# Designing a nanobody against ClpS

The target is ClpS, a bacterial adapter protein that delivers substrates to the ATP-dependent Clp protease. The site is a helical surface with both hydrophobic and charged side chains.

Target sequence: MAVLLHNDDYTTMEFVIEVLIRFFKRTPEESVKIMLSVHERGSGVAGVYPAEIAETKVSQVMDYAKASGFPLRATTEPA

Starting nanobody: QVQLQESGGGLVQAGGSLRLSCAASGRIFRYIGMGWFRQAPGKEREFVTAINSSGSRTNYADSVKGRFTISRDNAKNTAYLQMNSLKPEDTAVYYCAGLILLVAEGSIRPLYWGQGTQVTVSS

In silico complex, binder last:
């Protein structure tokens, strides 16, 4: 299962980078690339996991974003 | 290849001022924060100050509030630390860092470290 992050007009680029490092263990450089894909293309793949882990990652991201005051959305799709 | 280069350290008398610079190389520094940490002999590295990528948010350790000011010039990819009213207890190696200034936790995620520059404040 792929975990996708979706673009919106209110979540900052720096916050997307933080999410990718914190929950998806991306390097800072990978995180910038994925963040730019989200910003420019509407979405980006944060990582690929077994279904149960992917669902946990989505929940963690959505909870962290809500606590931080951002409307960032994460979803899963078949990889 | 991301690198941070500090400059401006040295010896200064108590009550004096010093300005540190940190030149960053790499595109990532347009999208992340910058900050300063310090380490005195026999102590752990401690947070001093940070500024987010846009420059709109800053954090300061209580021990330096009102005396130290962080700024950044994104066109030059450089962060600055203005240190005023220096005290002997400010003596340390000062490290520039590339970092994320965390919103939800009010904390700092360091990502990259410079080599450090010595600041010595004499009585």
């Amino acid at each position: 299962m792929a975990v996708l992050l979706h673009n919106d007009d209110y979540t900052t680029m720096e916050f997307v980078i933080e999410v990718l490092i914190r929950f998806f263990k991306r390097t800072p450089e990978e995180s910038v690339k994925i963040m730019l894909s989200v910003h420019e293309r509407g979405s980006g793949v944060a990582g690929v996991y077994p279904a149960e882990i992917a669902e946990t990652k989505v929940s963690q991201v959505m909870d962290y974003a809500k606590a931080s005051g951002f409307p960032l959305r994460a979803t899963t799709e078949p990889a | 290849q991301v690198q941070l280069q500090e400059s401006g350290g040295g010896l200064v008398q108590a009550g004096g001022s010093l300005r540190l610079s940190c030149a960053a190389s790499g595109r990532i520094f347009r999208y992340i924060g910058m900050g300063w940490f310090r380490q005195a002999p026999g102590k752990e590295r401690e947070f001093v100050t940070a500024i987010n990528s846009s420059g709109s948010r800053t954090n300061y350790a209580d021990s330096v509030k009102g005396r130290f000011t962080i700024s950044r010039d994104n066109a030059k990819n450089t962060a600055y630390l203005q240190m005023n009213s220096l005290k002997p207890e400010d003596t340390a190696v000062y490290y520039c860092a590339g970092l994320i200034l965390l919103v939800a936790e009010g904390s700092i995620r360091p990502l990259y470290w410079g080599q450090g520059t010595q600041v010595t404040v004499s009585s």

Every structure and binding change here is a computational prediction, not an experimental observation. Residues are numbered sequentially along each chain, not by an antibody scheme. Substitutions are always in the nanobody, and each variant is built from, and compared with, the best design so far.

## 1. Ile28→Leu and Tyr112→Ser

Q: Ile28 in CDR1 packs on target Pro28, Glu29 and Val32. Tyr112 in CDR3 touches the same proline and hydrogen-bonds to that glutamate. Does the Ile28→Leu, Tyr112→Ser variant show enhanced predicted affinity?

A: No, diminished. Neither new residue holds target Pro28, and Ser112 has no steady contact. New contacts elsewhere in CDR3 apparently cannot compensate.

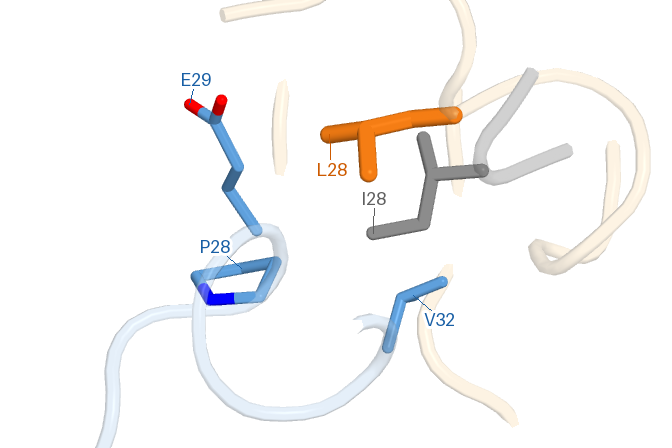
Ile28→Leu beside target Pro28, Glu29 and Val32, with the old side chain gray, the new one orange and target residues blue. Each close-up shows one of several predicted models, with close polar atoms joined by dashes; a bond that most other predictions lack is treated as absent in the text.

## 2. Tyr31→Gly and Gly33→Asp

Q: In CDR1, Tyr31 rests on target Met13, Val32, Met35 and Leu36, while Gly33 grazes target Glu14. Could Tyr31→Gly with Gly33→Asp boost binding?

A: No, predicted binding falls sharply, and no reliable pose emerges. Stripping the ring from a hydrophobic patch and placing an acid near Glu14 could each be responsible.

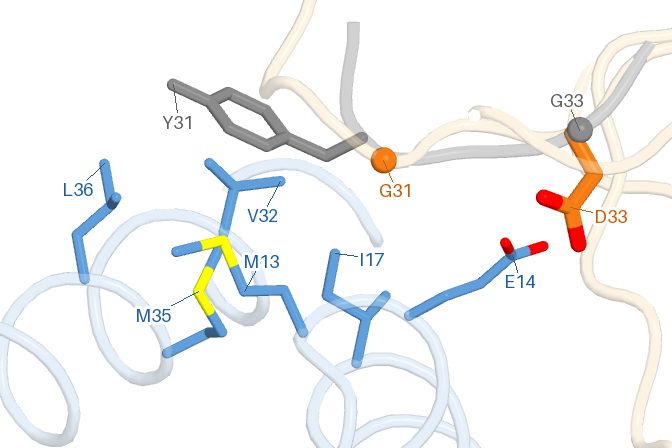
Tyr31→Gly and Gly33→Asp laid onto the earlier pose, near target Met13, Glu14, Val32 and Met35.

## 3. Gly33→Pro

Q: Gly33 only brushes target Glu14. True or false: with Gly33→Pro, predicted binding weakens.

A: True, it weakens. Proline packs on Glu14 and CDR3 gains contacts, so the contacts do not explain the loss. Proline's rigid backbone may suit this position poorly.

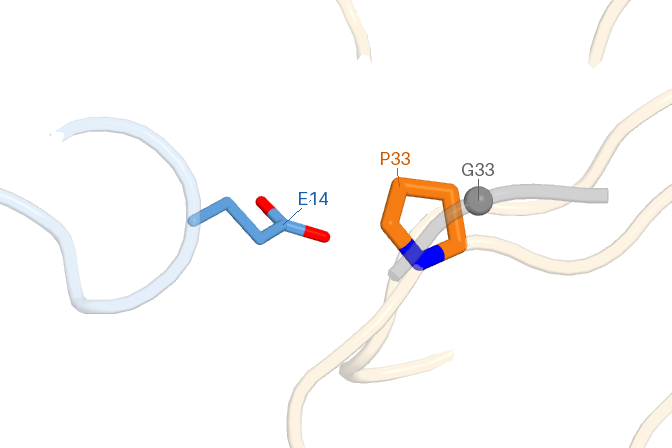
Gly33→Pro beside target Glu14.

## 4. Tyr31→Trp

Q: Tyr31 covers target Met13, Val32, Met35 and Leu36. Does Tyr31→Trp enhance predicted affinity?

A: No, it diminishes it. Tryptophan touches the same residues, so its larger ring may simply fit less comfortably.

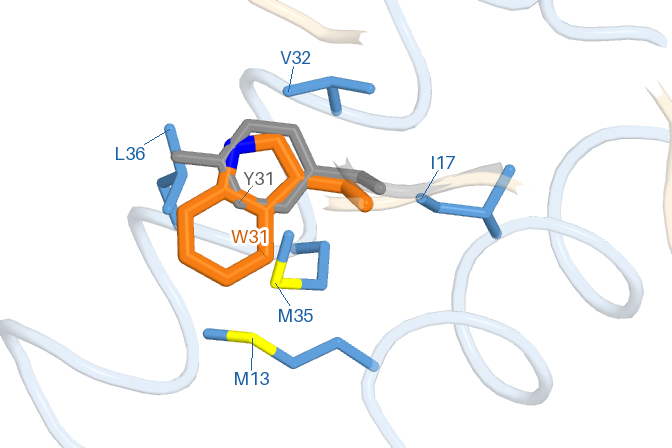
Tyr31→Trp among target Met13, Val32, Met35 and Leu36.

## 5. Ile108→Val

Q: Ile108 in CDR3 has no lasting contact with ClpS. Could Ile108→Val boost binding?

A: Yes, it is predicted to, and this becomes the best design so far. Valine makes no steady contact either, so any effect is presumably indirect, perhaps through loop shape.

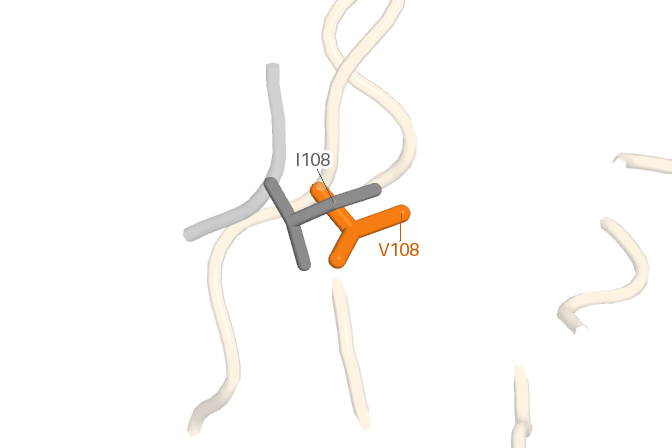
Ile108→Val, with no target residue close enough to draw.

## 6. Arg109→Glu

Q: Arg109 in CDR3 lies near target Arg22, another positive charge. True or false: with Arg109→Glu, predicted binding weakens.

A: False, it stays about level, and the substitution is not kept. Glu109 only grazes target Ile21 and Arg22, forming no salt bridge. Removing the repulsion is apparently not enough.

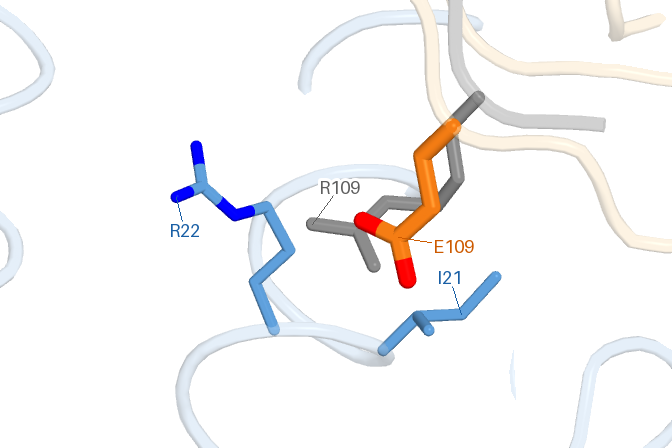
Arg109→Glu near target Ile21 and Arg22.

## 7. Arg27→Ile and Leu102→Phe

Q: Arg27 in CDR1 skims target Leu36, and Leu102 in CDR3 packs on target Glu18. Does Arg27→Ile with Leu102→Phe enhance predicted affinity?

A: No, it diminishes it. Ile27 has no steady contact. Phe102 adds target Arg22, but nanobody Ala104 leaves target Ser68 and Leu111 leaves target Ile21. The ring may displace CDR3, though either substitution could be at fault.

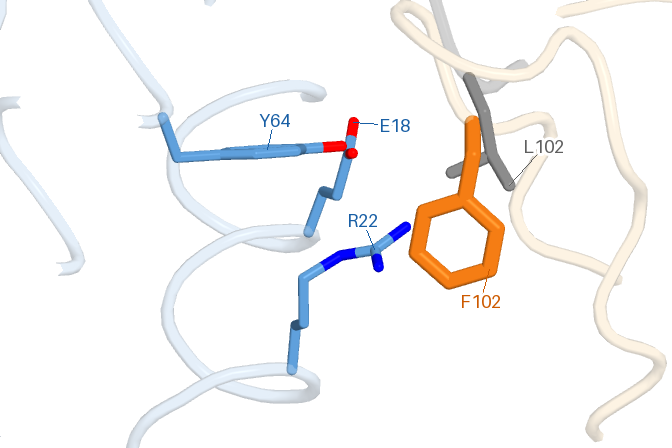
Leu102→Phe with target Glu18, Arg22 and Tyr64.

## 8. Ile100→Lys

Q: Ile100 in CDR3 packs against target Ile17 and Glu18. Could Ile100→Lys boost binding?

A: No, predicted binding drops steeply, with no dependable pose. Despite the nearby glutamate, this spot probably needs a hydrophobic side chain, and burying a charge is costly.

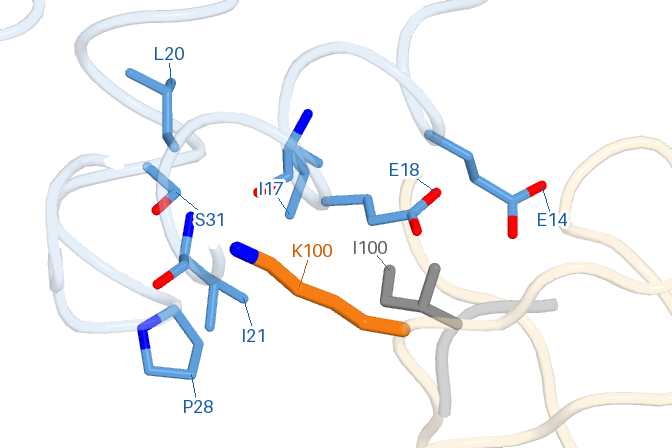
Ile100→Lys laid onto the earlier pose, near target Ile17, Glu18 and Ile21.

## 9. Asn52→Ser

Q: Asn52 in CDR2 lightly touches target Glu14. True or false: with Asn52→Ser, predicted binding weakens.

A: False, it is about the same, and Asn52 stays. Serine touches Glu14 just as lightly, suggesting that either small polar residue serves.

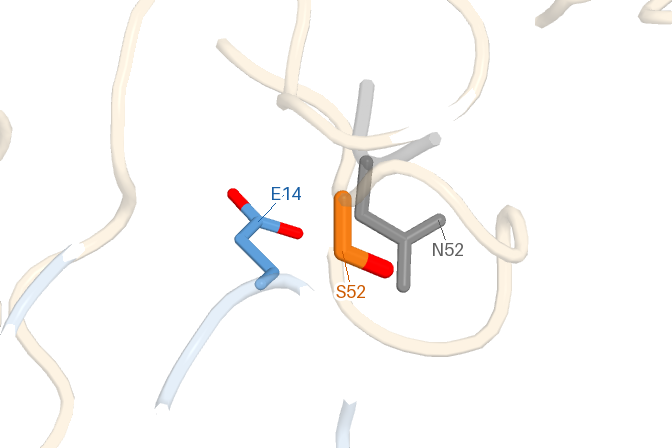
Asn52→Ser beside target Glu14.

## 10. Asn52→Lys and Leu99→Val

Q: Asn52 and CDR3's Leu99 both graze target Glu14. Does Asn52→Lys with Leu99→Val enhance predicted affinity?

A: No, it diminishes it greatly. Both new residues still only graze Glu14, and lysine forms no salt bridge. The contacts leave this loss unexplained.

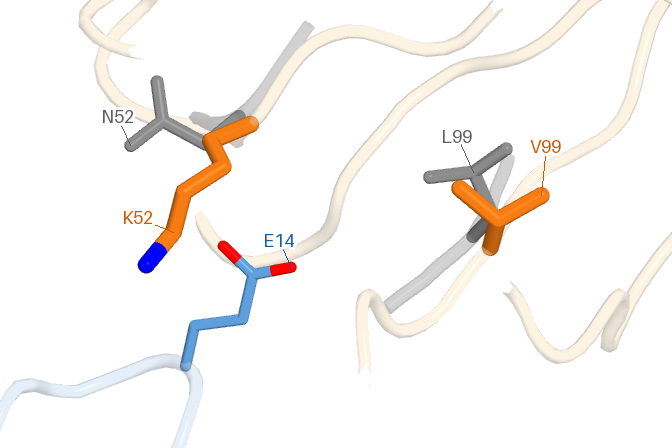
Asn52→Lys and Leu99→Val near target Glu14.

## 11. Leu101→Gly and Arg109→Glu

Q: Leu101 in CDR3 brushes target Glu14 and Glu18, while Arg109 sits near target Arg22. Could Leu101→Gly with Arg109→Glu boost binding?

A: Yes, it is predicted to, and the pair joins Val108 in the best design so far. The pose shifts, and Glu109 forms a salt bridge with target Arg22. Nanobody Val2, Arg27 and Ile28 gain target Pro28, Val32 and Ile17, respectively, while a few other contacts lapse.

Arg109→Glu alone made little difference, so Gly101 matters, by itself or in partnership. Its small size or flexibility may let the loop settle differently.

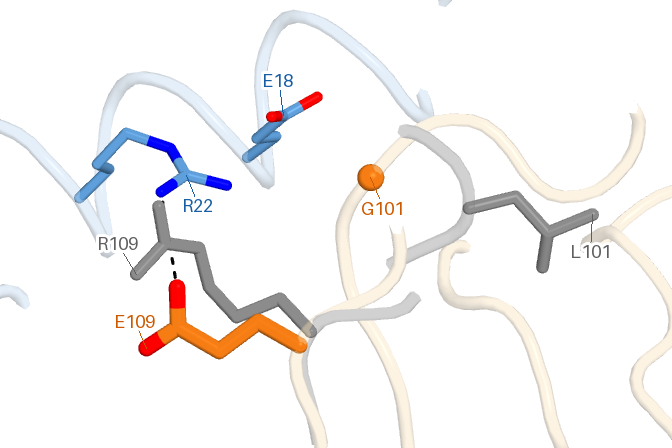
Leu101→Gly and Arg109→Glu with target Glu18 and Arg22, the old binder laid onto the new pose.

## 12. Gly33→Trp and Gly101→Ala

Q: Gly33 skims target Glu14, and Gly101 skims target Glu14 and Glu18. True or false: with Gly33→Trp and Gly101→Ala, predicted binding weakens.

A: True, it weakens, although Trp33 hydrogen-bonds to Glu14 and CDR3 gains packing. Ala101 grazes only Glu18. The contacts offer no clear cause, but either position may need glycine's backbone freedom.

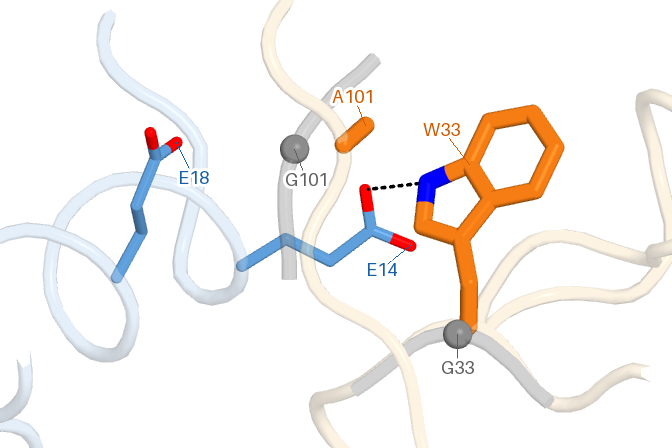
Gly33→Trp and Gly101→Ala near target Glu14 and Glu18.

## 13. Ile100→Gln

Q: Ile100 now packs on target Glu18, Ile21 and Arg22. Does Ile100→Gln enhance predicted affinity?

A: No, it diminishes it severely, leaving no trustworthy pose. Glutamine is uncharged yet fares like lysine, which suggests that polarity itself is unwelcome here.

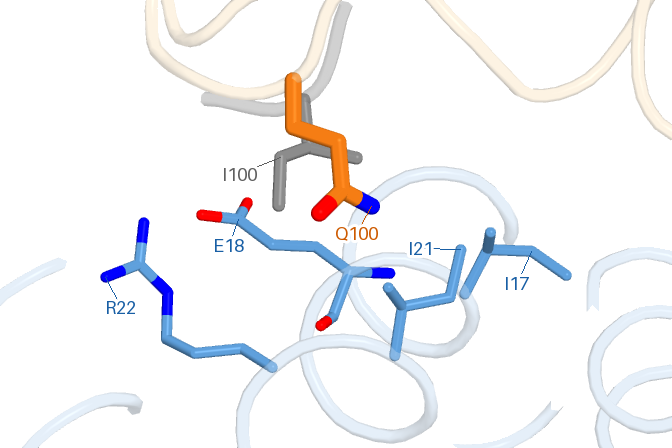
Ile100→Gln with target Ile17, Glu18, Ile21 and Arg22.

## 14. Gly101→Ser

Q: Gly101 makes only glancing contact with target Glu14 and Glu18. Could Gly101→Ser boost binding?

A: No, predicted binding is much weaker. Ser101 merely grazes Glu18. Despite some new CDR3 packing, the Glu109 salt bridge goes, as do nanobody Ser53's backbone hydrogen bond to target Glu14 and Leu111's contact with target Ile21. The shifted pose seems to depend on glycine.

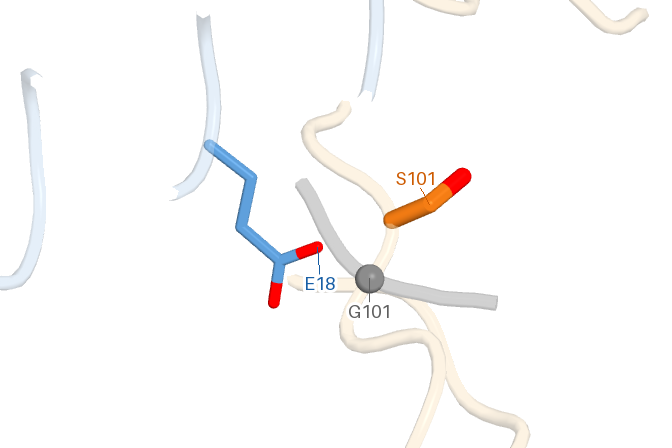
Gly101→Ser beside target Glu18.

## 15. Glu105→Asp

Q: Glu105 in CDR3 paired with target Arg22 in the starting design but now has no steady partner. True or false: with Glu105→Asp, predicted binding weakens.

A: False, it stays comparable, and Glu105 remains. Aspartate also makes no lasting contact, so the acid's length probably matters little.

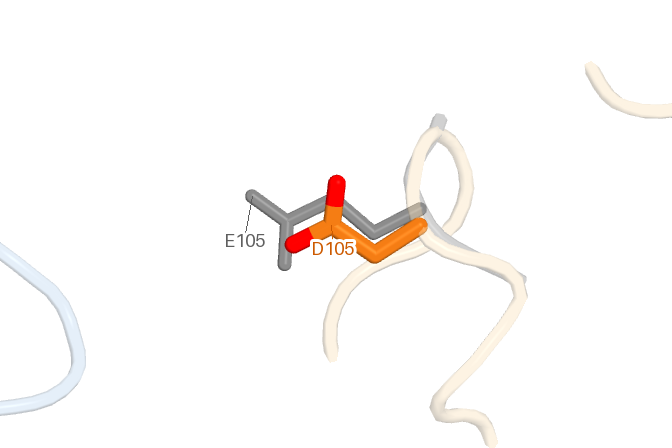
Glu105→Asp, with no target residue close enough to draw.

## 16. Ile100→Val

Q: Ile100 spans target Glu18, Ile21 and Arg22. Does Ile100→Val enhance predicted affinity?

A: No, it diminishes it. Valine keeps only Glu18. It is hydrophobic, which may be why it costs less than lysine or glutamine, but it seems too short to reach Ile21.

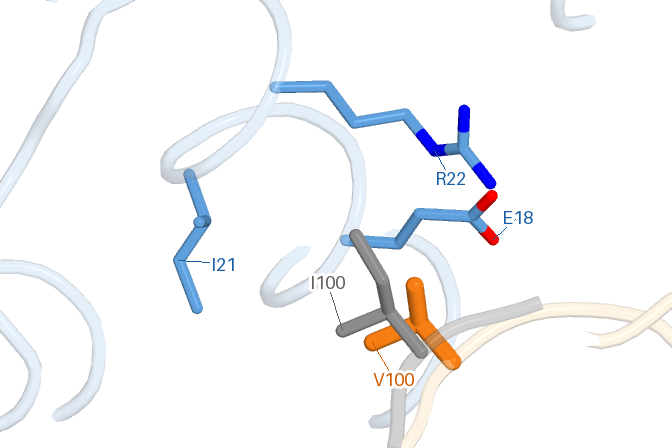
Ile100→Val with target Glu18, Ile21 and Arg22.

## 17. Ile28→Leu

Q: Ile28 now packs on target Ile17, Pro28 and Val32. Could Ile28→Leu alone boost binding?

A: No, it is predicted to reduce binding. Leucine keeps the same partners, so isoleucine's branching close to the backbone may provide a snugger fit.

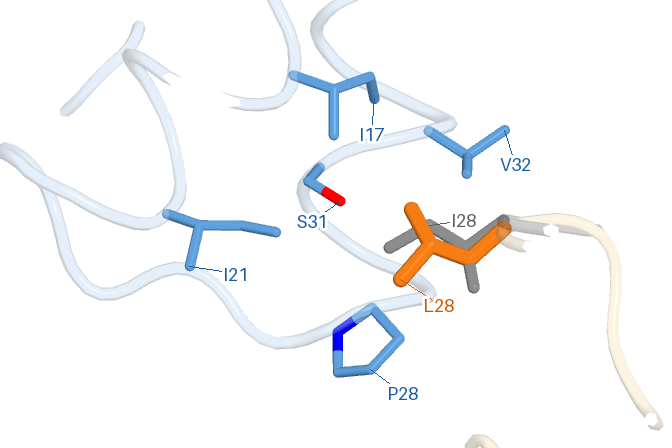
Ile28→Leu among target Ile17, Pro28 and Val32.

## 18. Ile28→Met and Tyr112→Ala

Q: Ile28 lies on target Ile17, Pro28 and Val32, and Tyr112 also rests on that proline. True or false: with Ile28→Met and Tyr112→Ala, predicted binding weakens.

A: True, by a large margin. Met28 loses target Ile17, and Ala112 has no steady contact. Nanobody Val2 and Arg27 also let go of target Pro28 and Val32. Together, the substitutions appear to loosen this whole cluster.

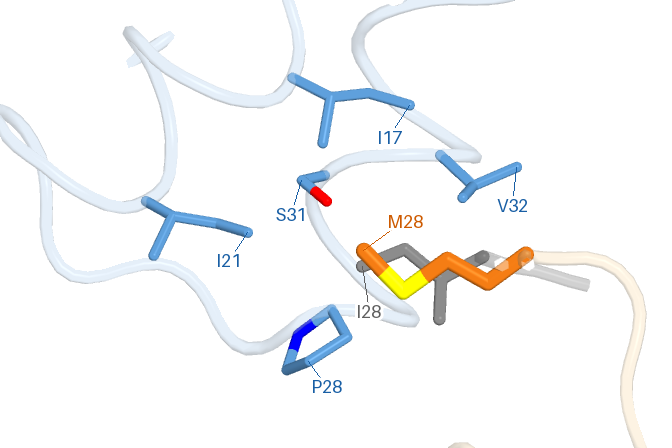
Ile28→Met among target Ile17, Pro28 and Val32.

## 19. Ile28→Phe and Tyr31→Trp

Q: Ile28 contacts target Ile17, Pro28 and Val32, beside Tyr31 on target Met13, Ile17, Val32 and Met35. Does Ile28→Phe with Tyr31→Trp enhance predicted affinity?

A: No, it diminishes it greatly, and no convincing pose is found. Two enlarged side chains probably crowd the shared patch.

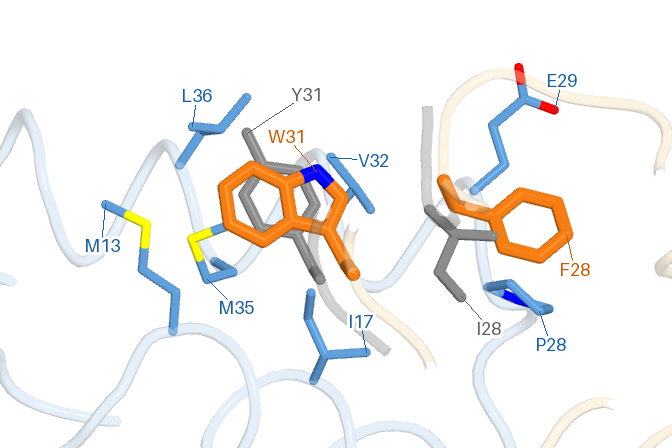
Ile28→Phe and Tyr31→Trp near target Met13, Ile17, Pro28, Val32 and Met35.

## The best design and what ClpS wants

The best design overall is variant 11, carrying Leu101→Gly, Ile108→Val and Arg109→Glu. It is predicted to bind far better than the starting nanobody, with moderate confidence in the modelled interface.

Final sequence: QVQLQESGGGLVQAGGSLRLSCAASGRIFRYIGMGWFRQAPGKEREFVTAINSSGSRTNYADSVKGRFTISRDNAKNTAYLQMNSLKPEDTAVYYCAGLIGLVAEGSVEPLYWGQGTQVTVSS

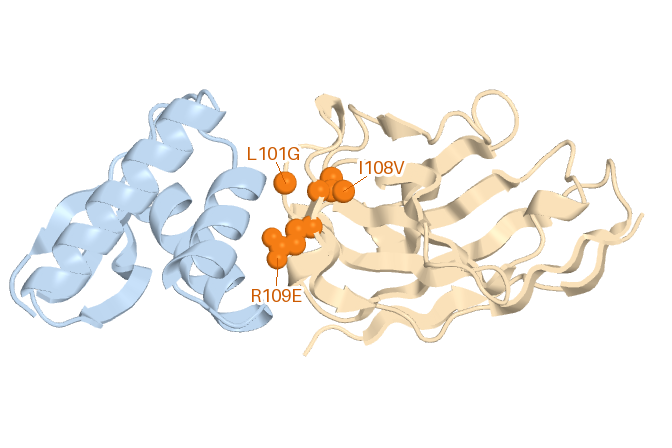
The whole final complex, with ClpS pale blue, the nanobody pale orange and the changed side chains as orange spheres.

The predictions favor closely fitted hydrophobic packing. Nanobody Ile28 and Tyr31 cover target Met13, Ile17, Pro28, Val32 and Met35, with Val2 and Tyr112 also resting on the proline. Position 100 prefers isoleucine, which joins Leu111 against target Ile21.

Polar contacts flank this core: nanobody Ser53 hydrogen-bonds to target Glu14, Arg27 pairs with target Glu29, and Glu109 pairs with target Arg22. That last bridge appears when Gly101 accompanies Glu109. Glycine at 33 and valine at 108 are also favored, probably for loop shape.

The predictions disfavor polar or shorter residues at nanobody position 100, leucine at 28, tryptophan at 31, proline at 33 and serine at 101. Trimming Tyr112 also looks risky, though it is never tested alone. Extra contacts do not guarantee stronger predicted binding on this surface.